The target was a LAGLIDADG homing endonuclease from Enterobacteriaceae, possibly a single domain of it.

Target sequence: MDTDFWKDFFDCFLNSWLPGIVTFALGILYSSIVEKRKLRQKLKNDLLEIFIPVFNSGNKITFEIAENTYKKMNGTFNTYQRIYPGIFKREAEKRLSELLTEGFIIKGNINKKFFEPDDIEKLIKAL

Starting antibody Fv, numbered sequentially along each chain: VH: QVHLVQSGAEVKEPGSSVTVSCKASGGRSRLYVISWVRQAPGQGLEWMGGIVPIHGKATSAQRFQGRVTFTADESTTTVYMDLSSLRSDDTAVYYCARHNLLPYPDPDDPYGHSFYSWGQGTLVTVSS VL: EIVMTQSPATLSLSSGERATLSCRASRSSFFSPAWYQQKPGQAPRLLIYDASKLATGFSARFAGSGSGTEFTLTISSLQSEDSAIYYCQQFETPLIATFGQGTKVEIK

A model of the two together, with the target as the first chain:
């Protein structure tokens, strides 16, 4: 193998193969990024829909609305956590854990802090 | 499956303190609780308290309030129980147990809130 | 605080008999109870979760039932390996748990 063979090889690779390889790799990366963004937006929309009855109830949230919202929220997070490991940012997980830790019902009464709109919006923003 | 490994058995003098560690391995979820449950010889299970490692909030059963402290080091996935002012009736096996903050199953905690993952237990003996 | 009261304290039955263990909570909770089996020298083992669902590795002879404040564990045909202490457990919040005092099941 002489020097001219390696020069011709590198010229062919750089001019013909490398642009195609780079374009293909960027296409895969772009598709992956777009898919993750779609999934996060769907999660945000799903959570907003789940909390609509809470927002509409104002200060008069009923036990039925609160229980259904809690079950749907937990089911949604559990589903996305199972199917898409790592889709949740650490800040979102921390805010979710803060909401979940105090509990939904305390001594037979609805835990008002669990349904604070500002805390729910902070969770959704952190996603 | 998440595995919980506790520190070894200890023999302590009355009035001293003990620290029991609980190291988790094999988990990916950060949405879990580590609870501490003790069992004196011939007695039932007694919940002592728990901690949520991701934000560090802990609580203890009323009878241990002021004597027990729970801490977590999320970087090493290790939780610590510190029990002070030891008495002879603190002689027990101390278990750590893990459950999901979410009530639904996931790969780390397949039975939701239920205590599926238990440590091997740590015997703490307080000599009289 | 939720108090879990189990009965009977000891259940002594012959092999093949139906065992019924009761657990009563002092008040209802949003969370469903669990049942644990513990044999001497071992950590407790999850038996029933979500009030009625059987954990992996247990025979279908075990069944959980109940709602509200009254819960039952049934062993349809008691076998020698079922000799153990059984605990019910409830959450008041995701962080606060309570165990019953246990029911010892013995084979005559």
């Amino acid at each position: 193998m002489d020097t001219d063979f390696w020069k011709d090889f590198f010229d062919c690779f750089l001019n013909s193969w490398l642009p195609g390889i780079v374009t293909f790799a960027l296409g895969i990366l772009y598709s992956s990024i777009v898919e993750k963004r779609k999934l996060r937006q769907k999660l945000k929309n799903d959570l907003l829909e789940i909390f609509i009855p809470v927002f509409n109830s104002g200060n008069k949230i009923t036990f039925e609305i609160a229980e259904n919202t809690y079950k749907k929220m937990n089911g949604t997070f559990n589903t996305y956590q199972r199917i898409y490991p790592g889709i949740f940012k650490r800040e979102a997980e921390k805010r979710l854990s803060e909401l979940l830790t105090e509990g939904f019902i305390i001594k037979g009464n609805i835990n008002k802090k669990f349904f604070e709109p500002d805390d729910i919006e902070k969770l959704i923003k952190a996603l | 499956q998440v595995h919980l490994v506790q520190s070894g058995a200890e023999v302590k003098e009355p009035g001293s303190s003990v620290t029991v560690s609980c190291k988790a391995s094999g988990g990916r979820s950060r949405l879990y609780v580590i609870s501490w449950v003790r069992q004196a010889p011939g007695q039932g299970l007694e919940w002592m308290g728990g901690i949520v490692p991701i934000h560090g909030k802990a609580t203890s059963a009323q009878r241990f309030q002021g004597r027990v402290t729970f801490t977590a080091d999320e970087s090493t996935t290790t939780v610590y129980m510190d029990l002070s002012s030891l008495r002879s009736d603190d002689t027990a096996v101390y278990y750590c147990a893990r459950h999901n903050l979410l009530p639904y199953p996931d790969p780390d905690d397949p039975y939701g809130h239920s205590f599926y993952s238990w440590g091997q237990g740590t015997l703490v003996t307080v000599s009289s | 605080e939720i108090v879990m009261t189990q009965s009977p304290a000891t259940l002594s039955l012959s092999s093949g008999e139906r065992a019924t263990l009761s657990c009563r909570a002092s008040r209802s909770s949003f969370f469903s109870p669990a049942w644990y089996q513990q044999k001497p020298g071992q950590a407790p083992r999850l038996l029933i979760y979500d009030a009625s669902k059987l954990a992996t590795g247990f025979s279908a002879r075990f069944a959980g039932s109940g709602s509200g404040t009254e819960f039952t564990l049934t062993i349809s045909s008691l076998q020698s390996e079922d000799s153990a202490i059984y605990y019910c457990q409830q959450f008041e919040t995701p962080l606060i748990a309570t165990f019953g005092q246990g029911t010892k099941v013995e084979i005559k």

All structures and binding effects described here came from computation, not from experiment.

The first candidate, light Phe31Tyr, left predicted binding unchanged. In CDR-L1, the phenylalanine had only grazed target Tyr70, whereas the tyrosine's added hydroxyl formed a hydrogen bond to the backbone of target Phe104. A new hydrogen bond may do little more than replace one with water, which could explain the lack of gain. The substitution was not kept.

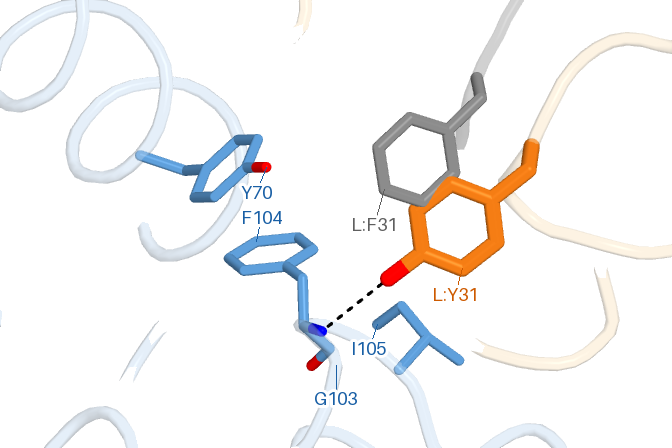
Light Phe31Tyr near target Tyr70 and Phe104, with the old side chain gray, the new one orange and target residues blue. In every panel, a dashed line is a polar contact in that particular model; a bond that most other predictions lack is treated as absent in the text.

Next door, light Phe30Leu was predicted to be harmless. The ring had rested against target Glu67, Tyr70, Lys71, Phe104 and Ile105, and leucine reached all of these except Lys71, while contacts elsewhere shifted in both directions. A smaller hydrophobic side chain apparently covered this patch well enough, but with no advantage, so phenylalanine stayed.

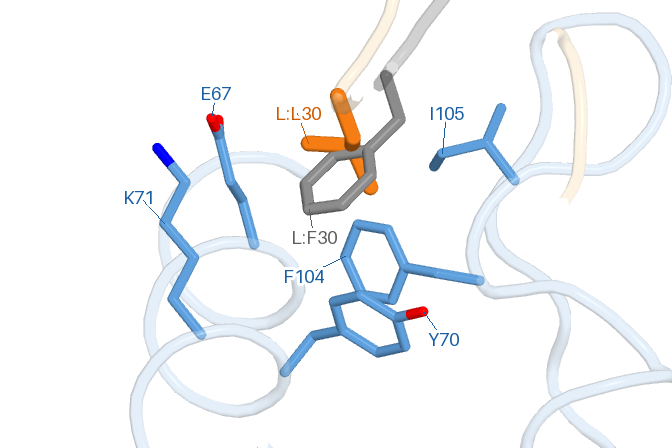
Light Phe30Leu among target Glu67, Tyr70, Lys71, Phe104 and Ile105.

Heavy Arg30Trp + His55Asp + Pro103Gln ranked worse and was dropped. In the parent sequence, heavy Arg30 made a salt bridge with target Glu93, and heavy Pro103 lay against target Asn74. Heavy His55 contacted target Lys94, Ser97, Glu98 and Thr101, with hydrogen bonds to Thr101 and the Ser97 backbone. The candidate could not be placed reliably, so its contacts were unknown. Losing the salt bridge or bringing an aspartate near target Glu98 might have hurt, but no single substitution could be blamed.

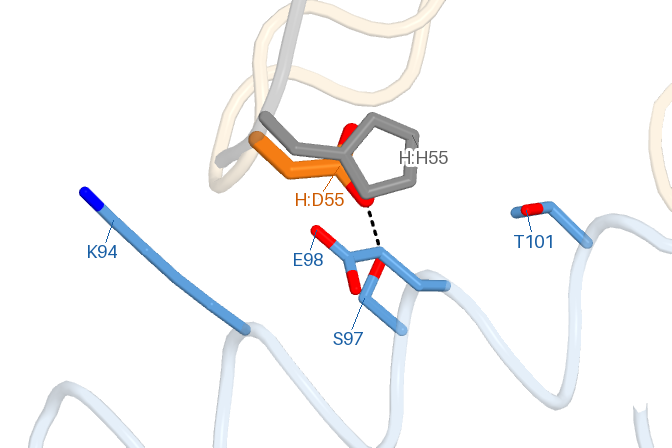
Heavy His55Asp with target Lys94, Ser97, Glu98 and Thr101.

With heavy Pro103Glu alone, the modelled interaction got stronger. Where proline had simply packed against target Asn74, the new CDR-H3 residue hydrogen-bonded to it through its backbone. Heavy Leu102 lost contact with target Asn78, and heavy Tyr104 with target Asn74 and Gly75. Proline restricts a loop and has no backbone NH, so its removal may have mattered more than the added charge. This candidate became the parent sequence.

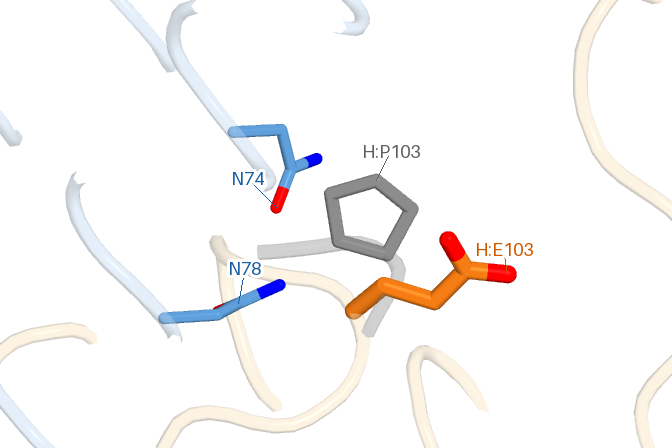
Heavy Pro103Glu beside target Asn74 and Asn78.

The conservative combination heavy Arg30Lys + Lys57Arg + Tyr104Phe ranked about level with the parent sequence and was not adopted. Lysine at heavy 30 gave up the salt bridge and only brushed target Glu93, but it also avoided arginine's close approach to the positively charged target Arg90. Arginine at heavy 57 preserved the packing on target Thr101 and the salt bridge with target Glu102. At heavy 104, either ring touched target Asn78 only lightly. Small gains and losses may have cancelled.

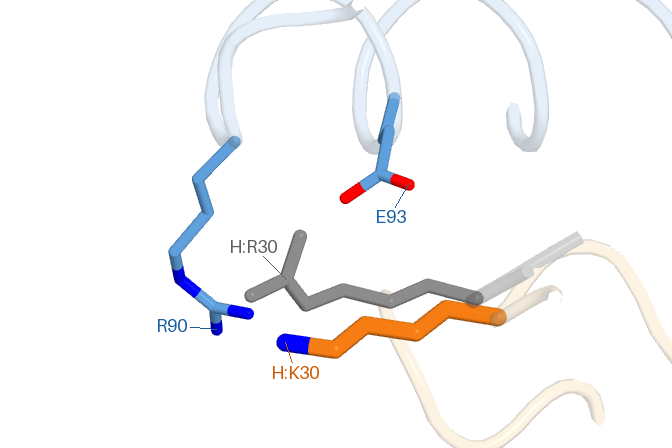
Heavy Arg30Lys with target Arg90 and Glu93.

Heavy Asp109Trp had no appreciable predicted effect. Neither residue made lasting contact with the target from this part of CDR-H3, so the large ring presumably had nothing to bury itself against. Aspartate was retained.

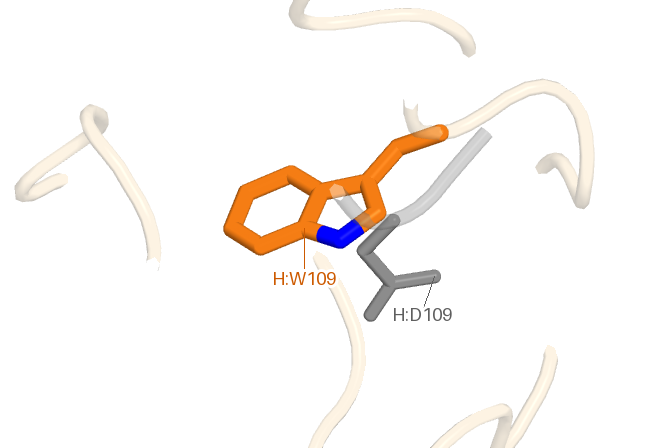
Heavy Asp109Trp, with the old binder laid onto the new pose and no target residue near enough to draw.

Predicted binding was improved by heavy Leu31Val. In CDR-H1, leucine had lain against Glu93, Leu96 and Ser97 on a target helix, and valine kept Glu93 and Leu96. Around it, the backbone of heavy Arg30 gained a hydrogen bond to target Glu93, and its charge no longer crowded target Arg90. Heavy Ile54 also came to rest on Arg90. The shorter side chain probably let its neighbours settle more comfortably against the helix, and it was carried forward.

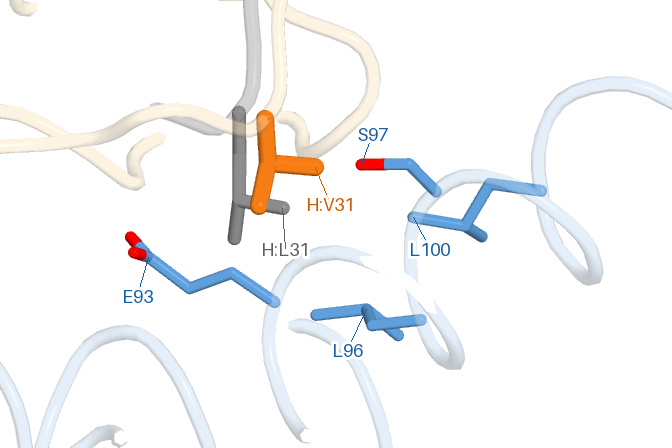
Heavy Leu31Val facing target Glu93, Leu96, Ser97 and Leu100.

For heavy Arg28Val + heavy His55Thr + light Phe31Tyr, the predicted effect was positive, and all three entered the parent sequence. Heavy 28 remained peripheral, skimming target Gln81, Pro85 and Glu93, and now Gly86 too. Threonine at heavy 55 in CDR-H2 kept the packing on target Ser97 and Glu98, but lost histidine's contacts with Lys94 and Thr101, including the hydrogen bond to Thr101. Light Tyr31 again bonded to the backbone of target Phe104.

Meanwhile, heavy Tyr104 regained its contact with target Asn74, and the backbone of heavy Pro105 formed a hydrogen bond with target Asn78. The antibody may have seated better as a whole, but the credit could not be assigned. Light Phe31Tyr had been neutral alone in an earlier background, and the other two were not tested separately.

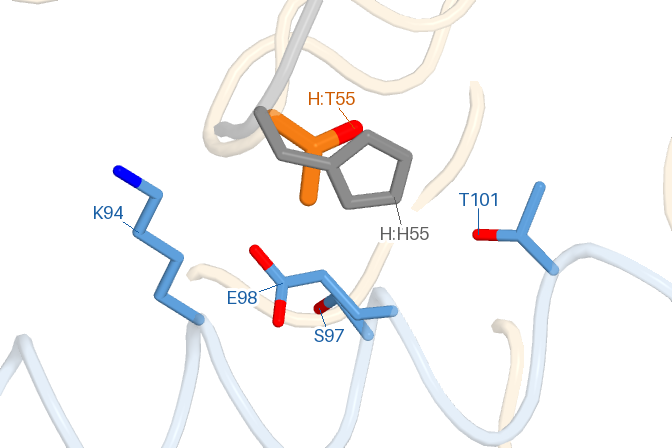
Heavy His55Thr with target Lys94, Ser97, Glu98 and Thr101.

Heavy Glu103Thr left the modelled interaction about as strong as before. Threonine kept the backbone hydrogen bond to target Asn74 and added one to Asn78, while heavy Pro105 lost its own bond to Asn78. That such different side chains performed alike supported the idea that this position worked mainly through its backbone. Glutamate stayed.

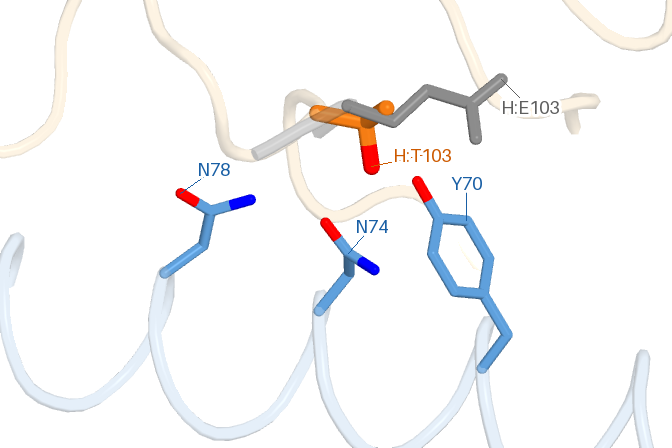
Heavy Glu103Thr near target Tyr70, Asn74 and Asn78.

Heavy Asn100Asp was predicted to be neither helpful nor harmful, and was set aside. Neither side chain at this CDR-H3 position engaged the target consistently. Heavy Lys57 lost its packing on target Thr101, heavy Tyr104 its packing on target Asn74, and heavy Pro105 its bond to target Asn78. These losses did not show in the ranking, so the contacts alone did not explain the result.

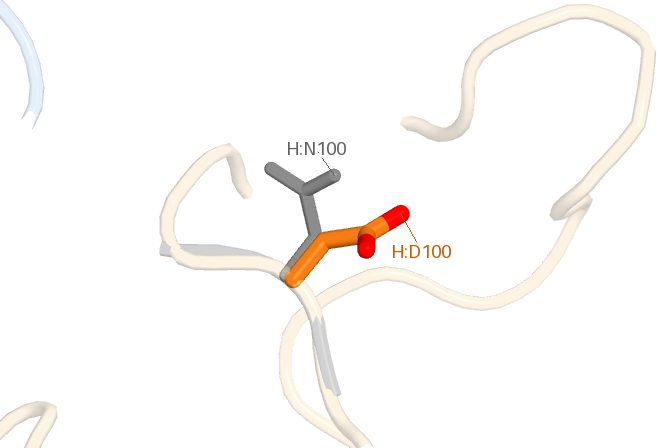
Heavy Asn100Asp, with no target residue close enough to draw.

Predicted binding was also unchanged by light Ala51Thr. This CDR-L2 position had no stable contact with the target before or after, leaving the added hydroxyl and methyl groups no evident partner there. The parent sequence kept alanine.

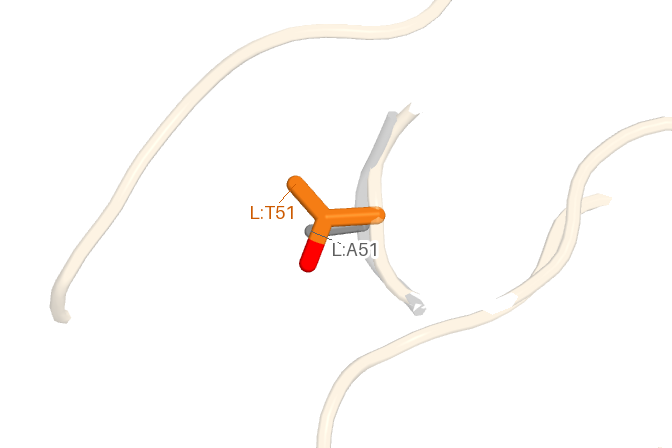
Light Ala51Thr, too far from the target for any of its residues to be drawn.

The candidate heavy Val28Phe + heavy Leu101Met + light Phe30Met ranked far worse and was discarded. Heavy Val28 had been at the rim, but heavy Leu101 had packed against target Ser97 and Leu100, and light Phe30 against target Glu67, Tyr70, Phe104 and Ile105. No dependable pose emerged for the candidate. Flexible methionines may have filled these sites less well than leucine or phenylalanine, or the new ring at heavy 28 may not have fitted, but the effects could not be separated.

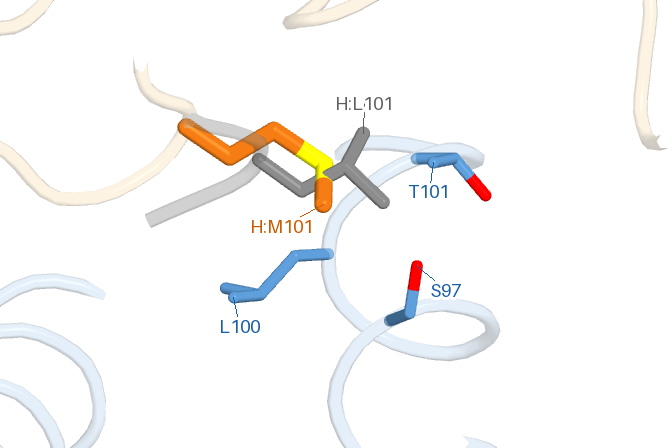
Heavy Leu101Met with target Ser97, Leu100 and Thr101.

With heavy Arg30Glu + heavy Val31Tyr + light Pro94Phe, predicted binding was greatly reduced, and the parent sequence stood. Heavy Arg30 had packed on target Arg90 and Glu93, holding Glu93 by a salt bridge and a backbone hydrogen bond. Heavy Val31 had fitted against target Glu93 and Leu96, and light Pro94 in CDR-L3 against target Gly103. The new arrangement was too uncertain to yield contacts. Plausibly, glutamate repelled target Glu93, or the aromatic rings crowded places suited to compact residues, though none of these causes was isolated.

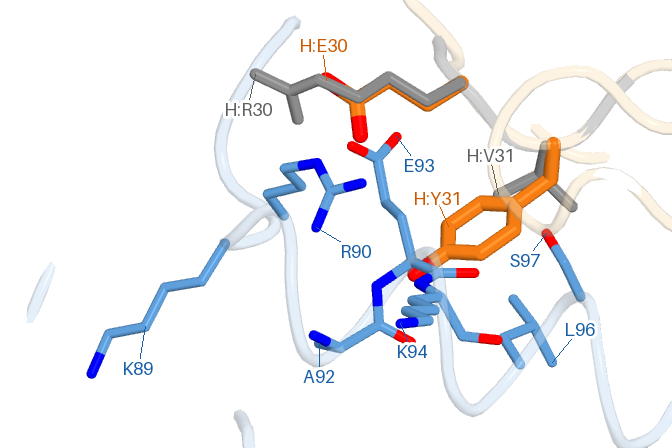
Heavy Val31Tyr and Arg30Glu, laid onto the earlier design's pose, near target Arg90, Glu93, Leu96 and Ser97.

Light Pro33Leu made no real difference to the ranking and was not kept. Unlike the proline at heavy 103, this CDR-L1 proline had no persistent contact with the target, and leucine created none.

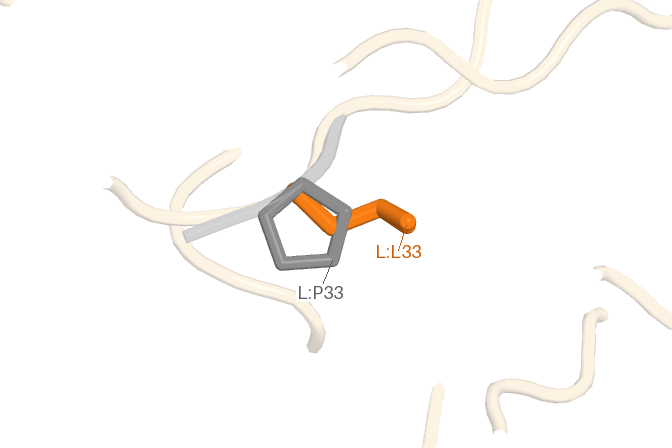
Light Pro33Leu, with no target residue within drawing range.

The best design overall carried heavy Arg28Val + Leu31Val + His55Thr + Pro103Glu, together with light Phe31Tyr. It ranked far better than the starting antibody, although its modelled interface was only moderately confident.

Final sequence: VH: QVHLVQSGAEVKEPGSSVTVSCKASGGVSRVYVISWVRQAPGQGLEWMGGIVPITGKATSAQRFQGRVTFTADESTTTVYMDLSSLRSDDTAVYYCARHNLLEYPDPDDPYGHSFYSWGQGTLVTVSS VL: EIVMTQSPATLSLSSGERATLSCRASRSSFYSPAWYQQKPGQAPRLLIYDASKLATGFSARFAGSGSGTEFTLTISSLQSEDSAIYYCQQFETPLIATFGQGTKVEIK

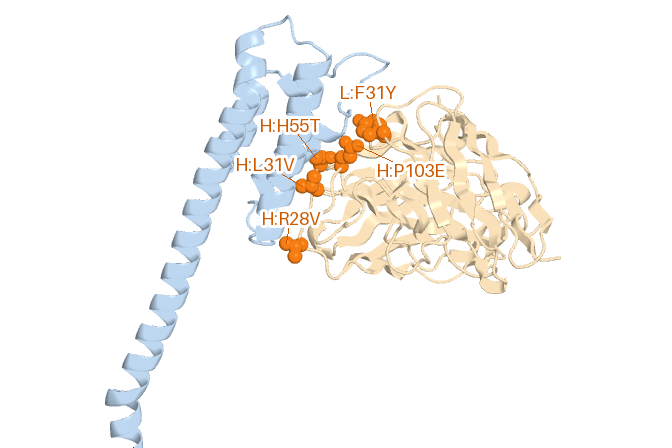
The whole final complex, with the target pale blue, the antibody pale orange and side chains that differ from the start as orange spheres.

Along the target helix from Arg90 to Thr101, the predictions favored compact side chains: valine over leucine at heavy 31 and, as part of a combination, threonine at heavy 55. Heavy Ile54, Lys57 and Leu101 supplied further packing. Charges were complementary there, with heavy Arg30 paired to target Glu93 and framework heavy Glu74 to target Arg90, although the Arg30 salt bridge appeared dispensable in one combination.

On the target helix bearing Asn74, Asn78 and Arg82, the predictions favored backbone hydrogen bonds from heavy 103 to 105, with glutamate or threonine rather than proline at heavy 103. Beside them, hydrophobic heavy Leu102 reached target Phe77, Leu96 and Leu100. The patch around target Tyr70, Phe104 and Ile105 suited phenylalanine or leucine at light 30, while light Pro94 and Leu95 covered target Gly103 and Thr101.

Substitutions at positions out of contact brought no predicted gain on their own. The combinations to avoid replaced several packing residues at once, bringing in large aromatics or methionines, or acidic residues near target Glu93 and Glu98.